# Nanobody design against a probable Fe(2+)-trafficking protein

The target was a probable Fe(2+)-trafficking protein from the Terrabacteria group.

Target sequence: MSRTVHCVKLGKDLPGLEEPPFPGALGERIYENVSAEAYELWKPHLTTIINHYGLNPADPETRRMLRQEMEAFFFGQENLEADNLSPDTVQQ

Starting nanobody, numbered sequentially like the target: EVKLVESGGGLVQPGGSLRLSCAASGSIFIFDDMGWYRQTPGKQRDLVADISDGGSTYYGDSVKGRFTISRDNTKNTVYLQMNSLKPEDTAVYYCYGLLFFLNEYWGQGTQVTVSS

The two are predicted to dock like this:
């Protein structure tokens, strides 16, 4: 069944995800506020960040940073700043 | 093999308290997020609370102010202190842990019953 969300990343009403992408408060926030299309934009963005900076996801500090990047990517005032991703090298 | 095991459930009177624990074993990594869902029969699971590895917390509106989540990364354990319990808190409580925002792990659940 298709559902519609107001996608905060893309600024319009679009088809939402069928279920939260993962459990917990962040996954539910994405489910409520982020379209399926916008979530698909995150995947190559994440890959670009990991590859560009040589990140090791086994490192907890790296995972904490990636959580912050995901939040900035989807959720609001930091989207403008996140288009320059810290460390500032990625165009989406 | 990663395992999550809940404990601390049981029967308690309204207004009482319980402390749930969920111990993770078999993982060399600390979880990114750990937390608790609860489920009553015939309903989908509801998020109760979760906590990041850095200590940031979320609470569902129906439990905010009554429940406190905490974690001990040296024991790979998350805790849920439940105070001022109400009959509406009766549910099976499931622990979860999340690695790499991809791998989700769930406990088998512990029953909490709040009843006279």
């Amino acid at each position: 069944m298709s559902r519609t969300v107001h996608c905060v990343k893309l600024g319009k009403d679009l088809p939402g995800l069928e279920e939260p992408p993962f459990p917990g408060a962040l996954g539910e926030r994405i489910y409520e506020n982020v379209s399926a299309e916008a979530y698909e934009l995150w995947k190559p963005h994440l890959t670009t960040i990991i590859n560009h900076y040589g990140l090791n996801p086994a490192d907890p500090e790296t995972r904490r940073m990636l959580r912050q990047e995901m939040e900035a990517f989807f959720f609001g005032q930091e989207n403008l700043e996140a288009d320059n991703l810290s460390p500032d090298t990625v165009q989406q | 093999e990663v395992k999550l095991v809940e404990s601390g459930g049981g029967l308690v009177q309204p207004g009482g308290s319980l402390r749930l624990s969920c111990a993770a074993s078999g993982s060399i990594f600390i979880f990114d997020d750990m937390g608790w869902y609860r489920q009553t029969p015939g309903k989908q699971r509801d998020l109760v609370a979760d906590i990041s590895d850095g200590g940031s917390t979320y609470y569902g509106d129906s439990v905010k102010g009554r429940f406190t989540i905490s974690r001990d990364n040296t024991k790979n354990t998350v805790y849920l202190q439940m105070n001022s319990l109400k009959p509406e808190d009766t549910a099976v409580y499931y622990c979860y842990g999340l690695l790499f925002f991809l791998n989700e792990y769930w406990g088998q659940g512990t029953q909490v019953t709040v009843s006279s």

Every structure and outcome here reflects a model's prediction of the interface, and none was measured in a lab.

## CDR1 and the flanks of CDR3

Step 1 made the binder edit D33->I, which scored far below the parent, the best design so far and at this point the starting nanobody. In CDR1, D33 had formed a salt bridge with target R67. Isoleucine has no charge to pair with arginine, which may be why the model could no longer place the binder with confidence.

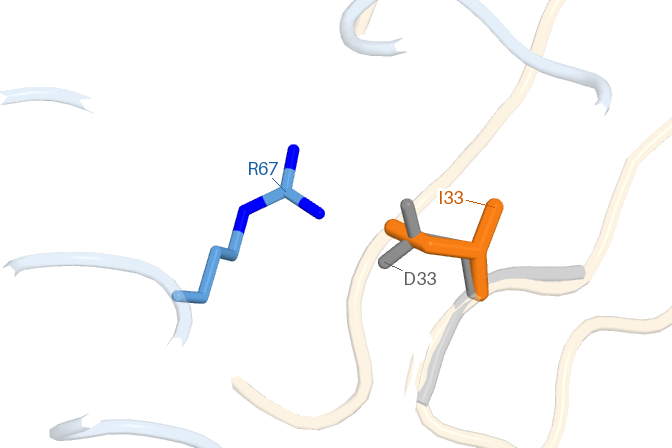
D33->I overlaid on the parent's pose, with the old side chain in gray, the new one in orange and target R67 in blue. Each close-up shows one of several predicted models, with close polar atoms joined by dashes; some don't hold up in repeat predictions, and the text doesn't count them.

In step 2, N103->T scored about level with the parent and was not kept. Neither residue at this CDR3 position made lasting contact with the target. Binder D50 picked up packing against target G24, without evident benefit.

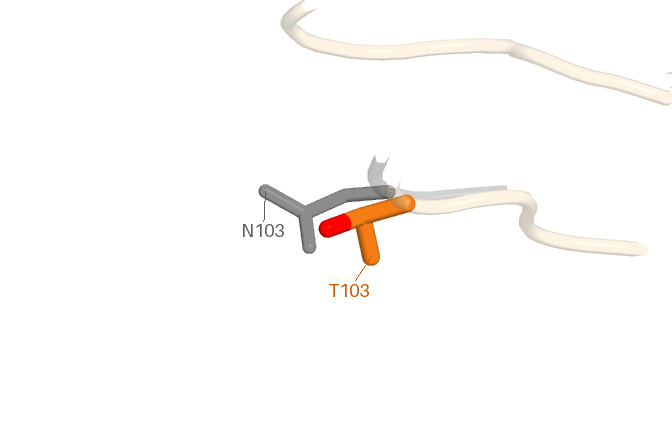
N103->T, with no target residue near enough to show.

Y96->K, in step 3, was predicted to destabilize the complex severely. At the base of CDR3, Y96 had rested against target P23 and G24, and the variant had no reliable pose. An aromatic ring offers a flat surface to proline and to glycine's exposed backbone, which a flexible, charged lysine probably could not match.

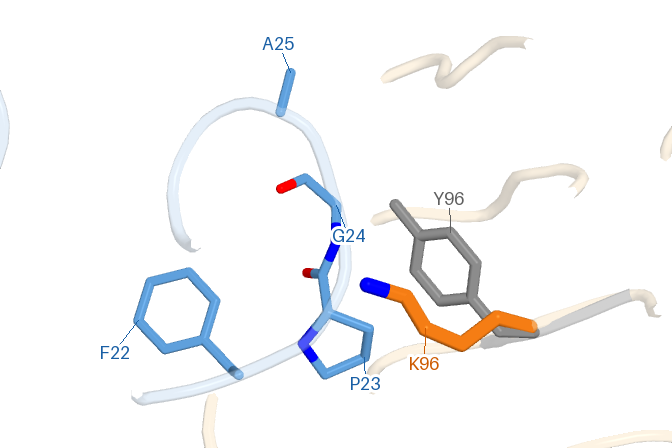
Y96->K overlaid on the parent's pose, near target F22, P23, G24 and A25.

With D33->H in step 4, the nanobody was far less likely to bind, by the model. Its placement again became uncertain. Histidine is polar but, like isoleucine, lacks the negative charge that had paired with target R67, so polarity alone did not appear to be enough.

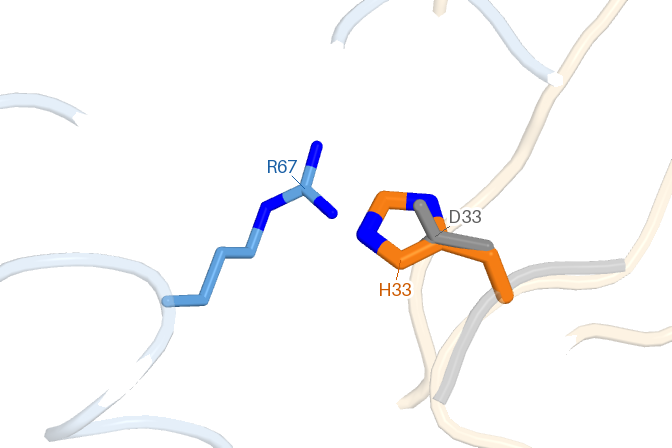
D33->H overlaid on the parent's pose, beside target R67.

## CDR2 and the base of CDR3

Step 5 introduced D50->I, and the design scored well below the parent. In CDR2, D50 had hydrogen-bonded to the backbone of target A25. An isoleucine side chain cannot make that bond and might leave a backbone polar group without a partner. No dependable pose emerged.

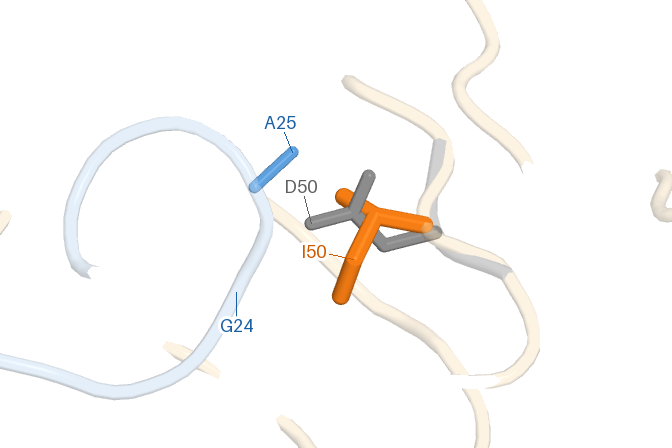
D50->I overlaid on the parent's pose, near target G24 and A25.

Y96->R followed in step 6 and made binding much less likely, by the model. Arginine ends in a planar group, but it is charged and sits on a flexible chain. It apparently could not stand in for the ring against target P23 and G24, and the binder's position was left unresolved.

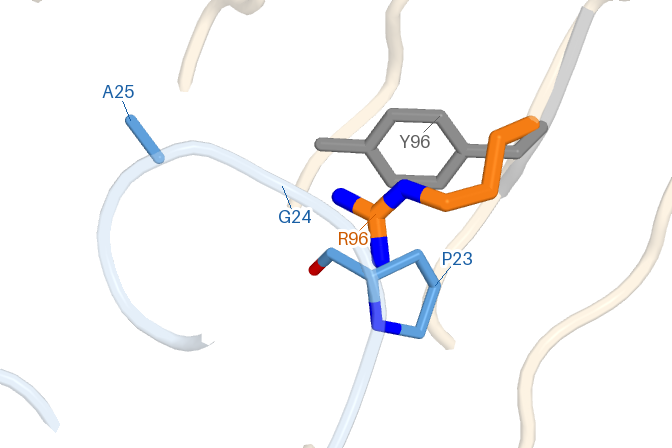
Y96->R overlaid on the parent's pose, near target P23, G24 and A25.

In step 7, Y96->M also scored far below the parent, with no trustworthy pose. Methionine is neutral and hydrophobic, so added charge could not be the whole problem at this position. The result suggested that packing on target P23 and G24 depended on tyrosine's particular shape.

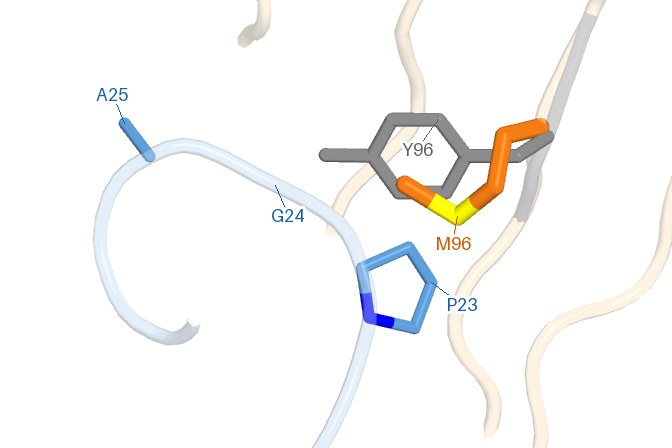
Y96->M overlaid on the parent's pose, with target P23, G24 and A25.

Step 8, Y96->D, was predicted to strongly destabilize the complex. The model did not settle on a placement. Aspartate is short and charged, and probably gave up the ring's cover of target P23 and G24 while being costly to shield from water.

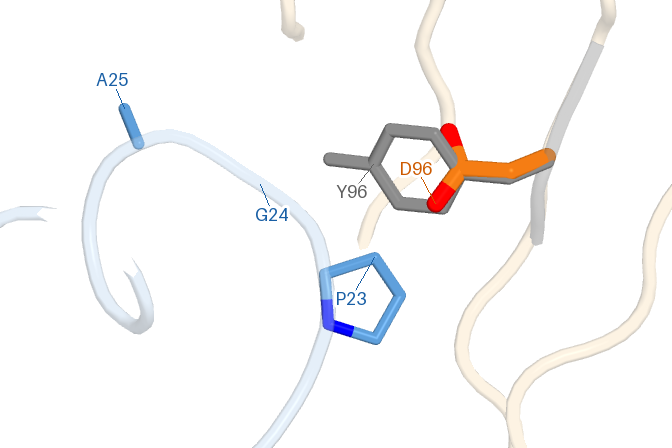
Y96->D overlaid on the parent's pose, beside target P23, G24 and A25.

For Y58->I in step 9, the score fell far below the parent's. This CDR2 tyrosine had lain against target A25, and without it the pose was uncertain. Isoleucine is hydrophobic but shorter and branched near the backbone, so it may have lacked the reach to cover the small alanine.

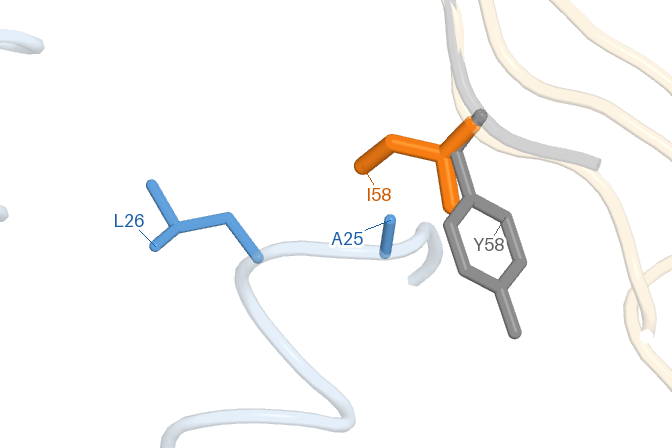
Y58->I overlaid on the parent's pose, near target A25 and L26.

D50->N, in step 10, left the nanobody far less likely to bind, by the model. Asparagine is close to aspartate in size and can form hydrogen bonds, yet no secure pose was found. Taken with the isoleucine result, this suggested that the carboxylate itself mattered, perhaps as a strong acceptor for the backbone NH of target A25.

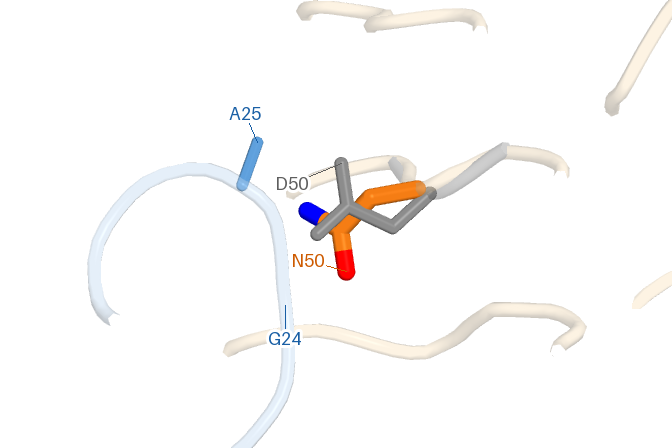
D50->N overlaid on the parent's pose, beside target G24 and A25.

## Along the CDR3 and CDR2 loops

In step 11, N103->P scored above the parent and was carried forward as the new parent. Like asparagine, proline had no persistent contact with the target, and binder F29 lost its packing on target A58, so the contacts did not explain the gain. Proline restricts the backbone and may have favored a suitable CDR3 shape in a way that threonine did not.

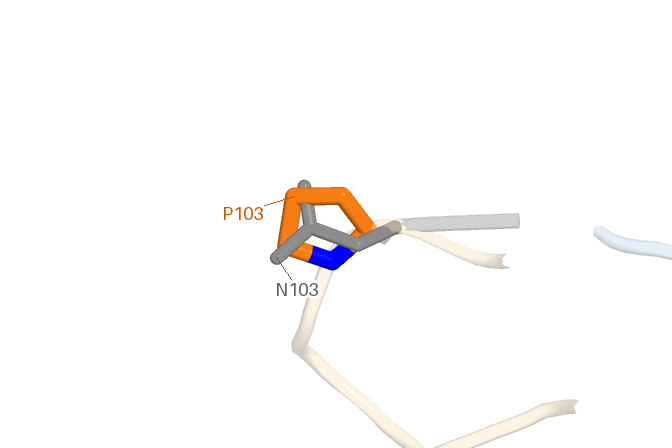
N103->P, with no target residue close enough to appear.

Step 12 added L102->Q, which was predicted to leave the stability of the complex about unchanged and was dropped. In CDR3, L102 had packed against target P57, whereas glutamine only grazed P57 and R63. Binder F101 gained contact with target R63, and binder L98 lost contact with target P23. These shifts may have offset each other, and the leucine appeared dispensable.

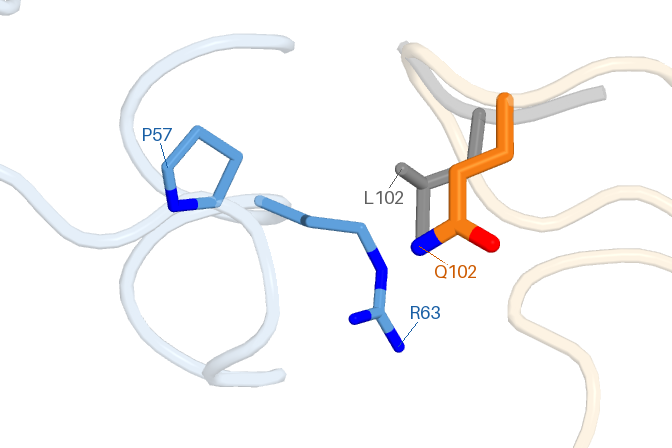
L102->Q near target P57 and R63.

With F100->L in step 13, the design was about as likely to bind as the parent, by the model, and the edit was not adopted. In this parent, the CDR3 phenylalanine lay against target F22, R63 and R67. The smaller leucine kept F22 and R67 but lost R63, suggesting that the R63 contact added little and that a ring was not essential here.

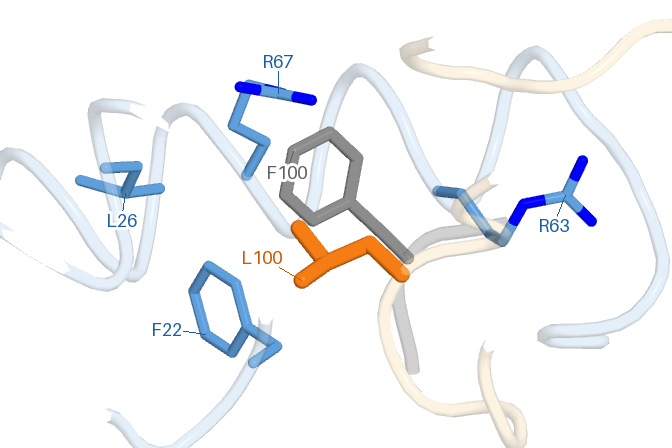
F100->L among target F22, L26, R63 and R67.

Y96->S, in step 14, scored far below the parent. Serine retains a hydroxyl but has no ring to lay against target P23 and G24, and the model produced no convincing pose. As with the other replacements at this position, the missing aromatic surface was the likeliest cause.

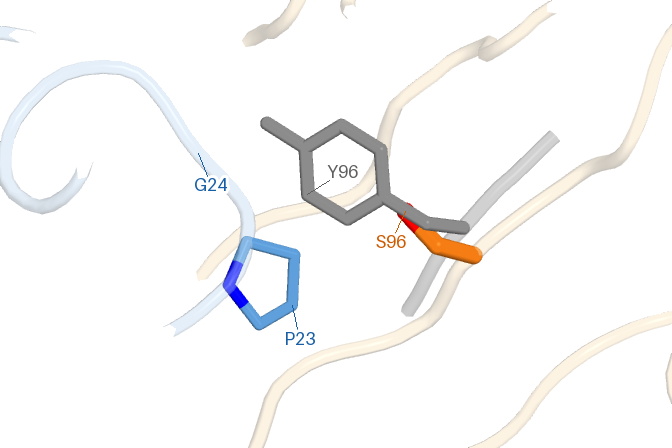
Y96->S overlaid on the parent's pose, next to target P23 and G24.

Step 15 made S56->L, which scored roughly the same as the parent and was set aside. Neither serine nor leucine at this CDR2 position touched the target consistently, so the added hydrophobic surface seemed to have nothing to pack against.

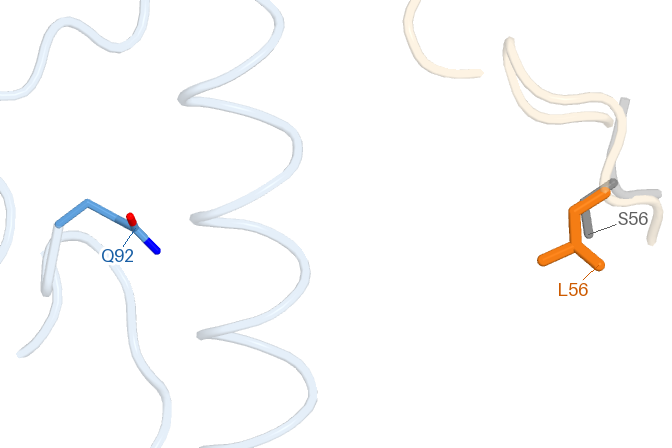
S56->L with target Q92.

## CDR3 side chains facing target F22 and the helices

L98->F, in step 16, was predicted to destabilize the complex. Both residues packed against target F22 and P23. Nearby, binder F100 gained contact with target M70, while binder F101 lost its contact with target R67. The larger ring reached no new partner and may have pushed its CDR3 neighbors into a poorer arrangement.

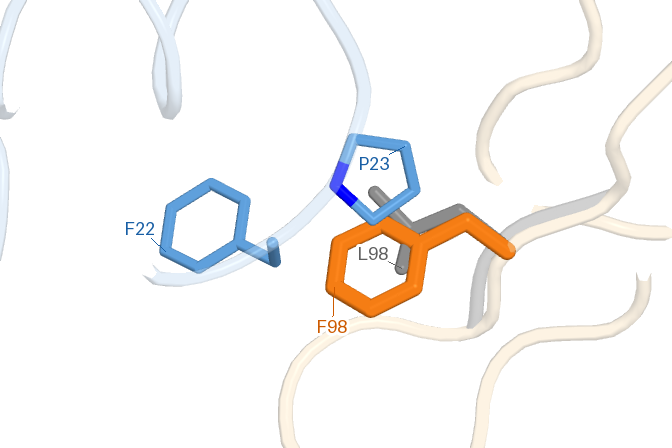
L98->F against target F22 and P23.

In step 17, F100->Y made the nanobody more likely to bind, by the model, and this variant became the parent. Tyrosine kept the packing on target F22 and R67, gave up R63, and added L26 and M70. No hydrogen bond was seen for its hydroxyl, so the gain plausibly came from settling against these hydrophobic residues. It came even though the salt bridge between binder D33 and target R67 was lost.

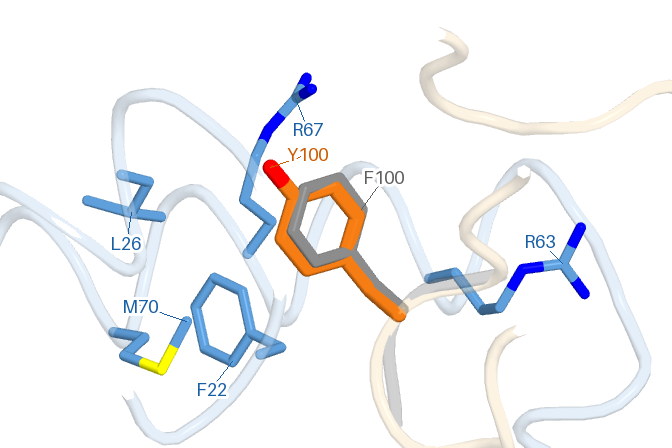
F100->Y among target F22, L26, R63, R67 and M70.

Step 18 applied F101->Y, which scored far below the parent and was discarded. In the parent, this CDR3 phenylalanine sat against target W42, L46, L66, R67 and M70, a largely hydrophobic site formed by helices. Tyrosine kept all of that packing and added hydrogen bonds to the backbone of L66 and R67. Helical backbone groups are usually already paired, so the new bonds may not have repaid the cost of burying a hydroxyl.

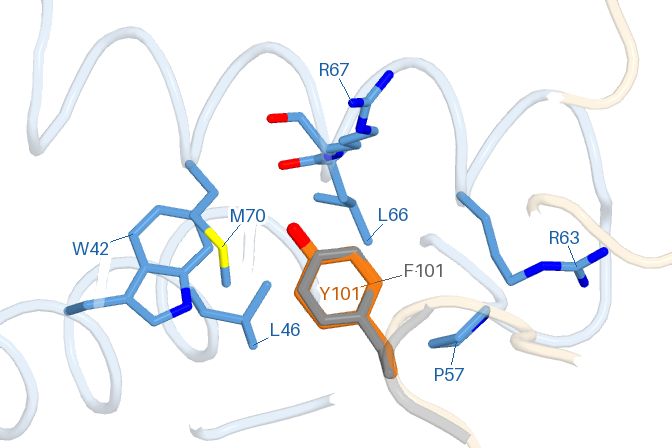
F101->Y among target W42, L46, P57, R63, L66, R67 and M70.

## What the target wants from a binder

The best design came from step 17 and carried N103->P and F100->Y. It scored far above the starting nanobody, and its interface was predicted with confidence.

Final sequence: EVKLVESGGGLVQPGGSLRLSCAASGSIFIFDDMGWYRQTPGKQRDLVADISDGGSTYYGDSVKGRFTISRDNTKNTVYLQMNSLKPEDTAVYYCYGLLYFLPEYWGQGTQVTVSS

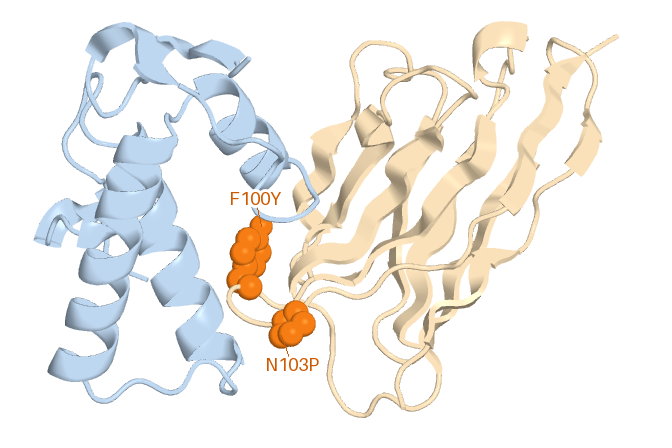
The final complex, with the target in pale blue, the binder in pale orange and the side chains changed from the start as orange spheres.

Around target F22 to A25, the predictions favored shape-matched packing backed by hydrogen bonds. The binder needed tyrosine at 96 over target P23 and G24, tyrosine at 58 against A25, and aspartate at 50 for the A25 backbone. Every replacement tried at these positions scored far lower, though no other aromatic was tested. Binder Y37, L47, E104 and W106 also contacted this stretch but were never edited.

On the target's helices, the predictions favored hydrophobic packing from CDR3: tyrosine at binder position 100 against L26 and M70, and phenylalanine at 101 in the site lined by W42, L46 and L66. Proline at 103 helped, apparently indirectly, while 56 and 102 tolerated the edits tried.

Binder acids complemented the target's arginines, with D32 paired to R63 and D53 to R64, although neither was varied. Aspartate was also preferred at 33 in the starting design, but the final design lacked its salt bridge to R67, so that bond may not be its only role.

The predictions argued against removing the rings at binder positions 58 and 96, neutralizing 33 or 50, enlarging L98 to phenylalanine, or adding a hydroxyl at 101.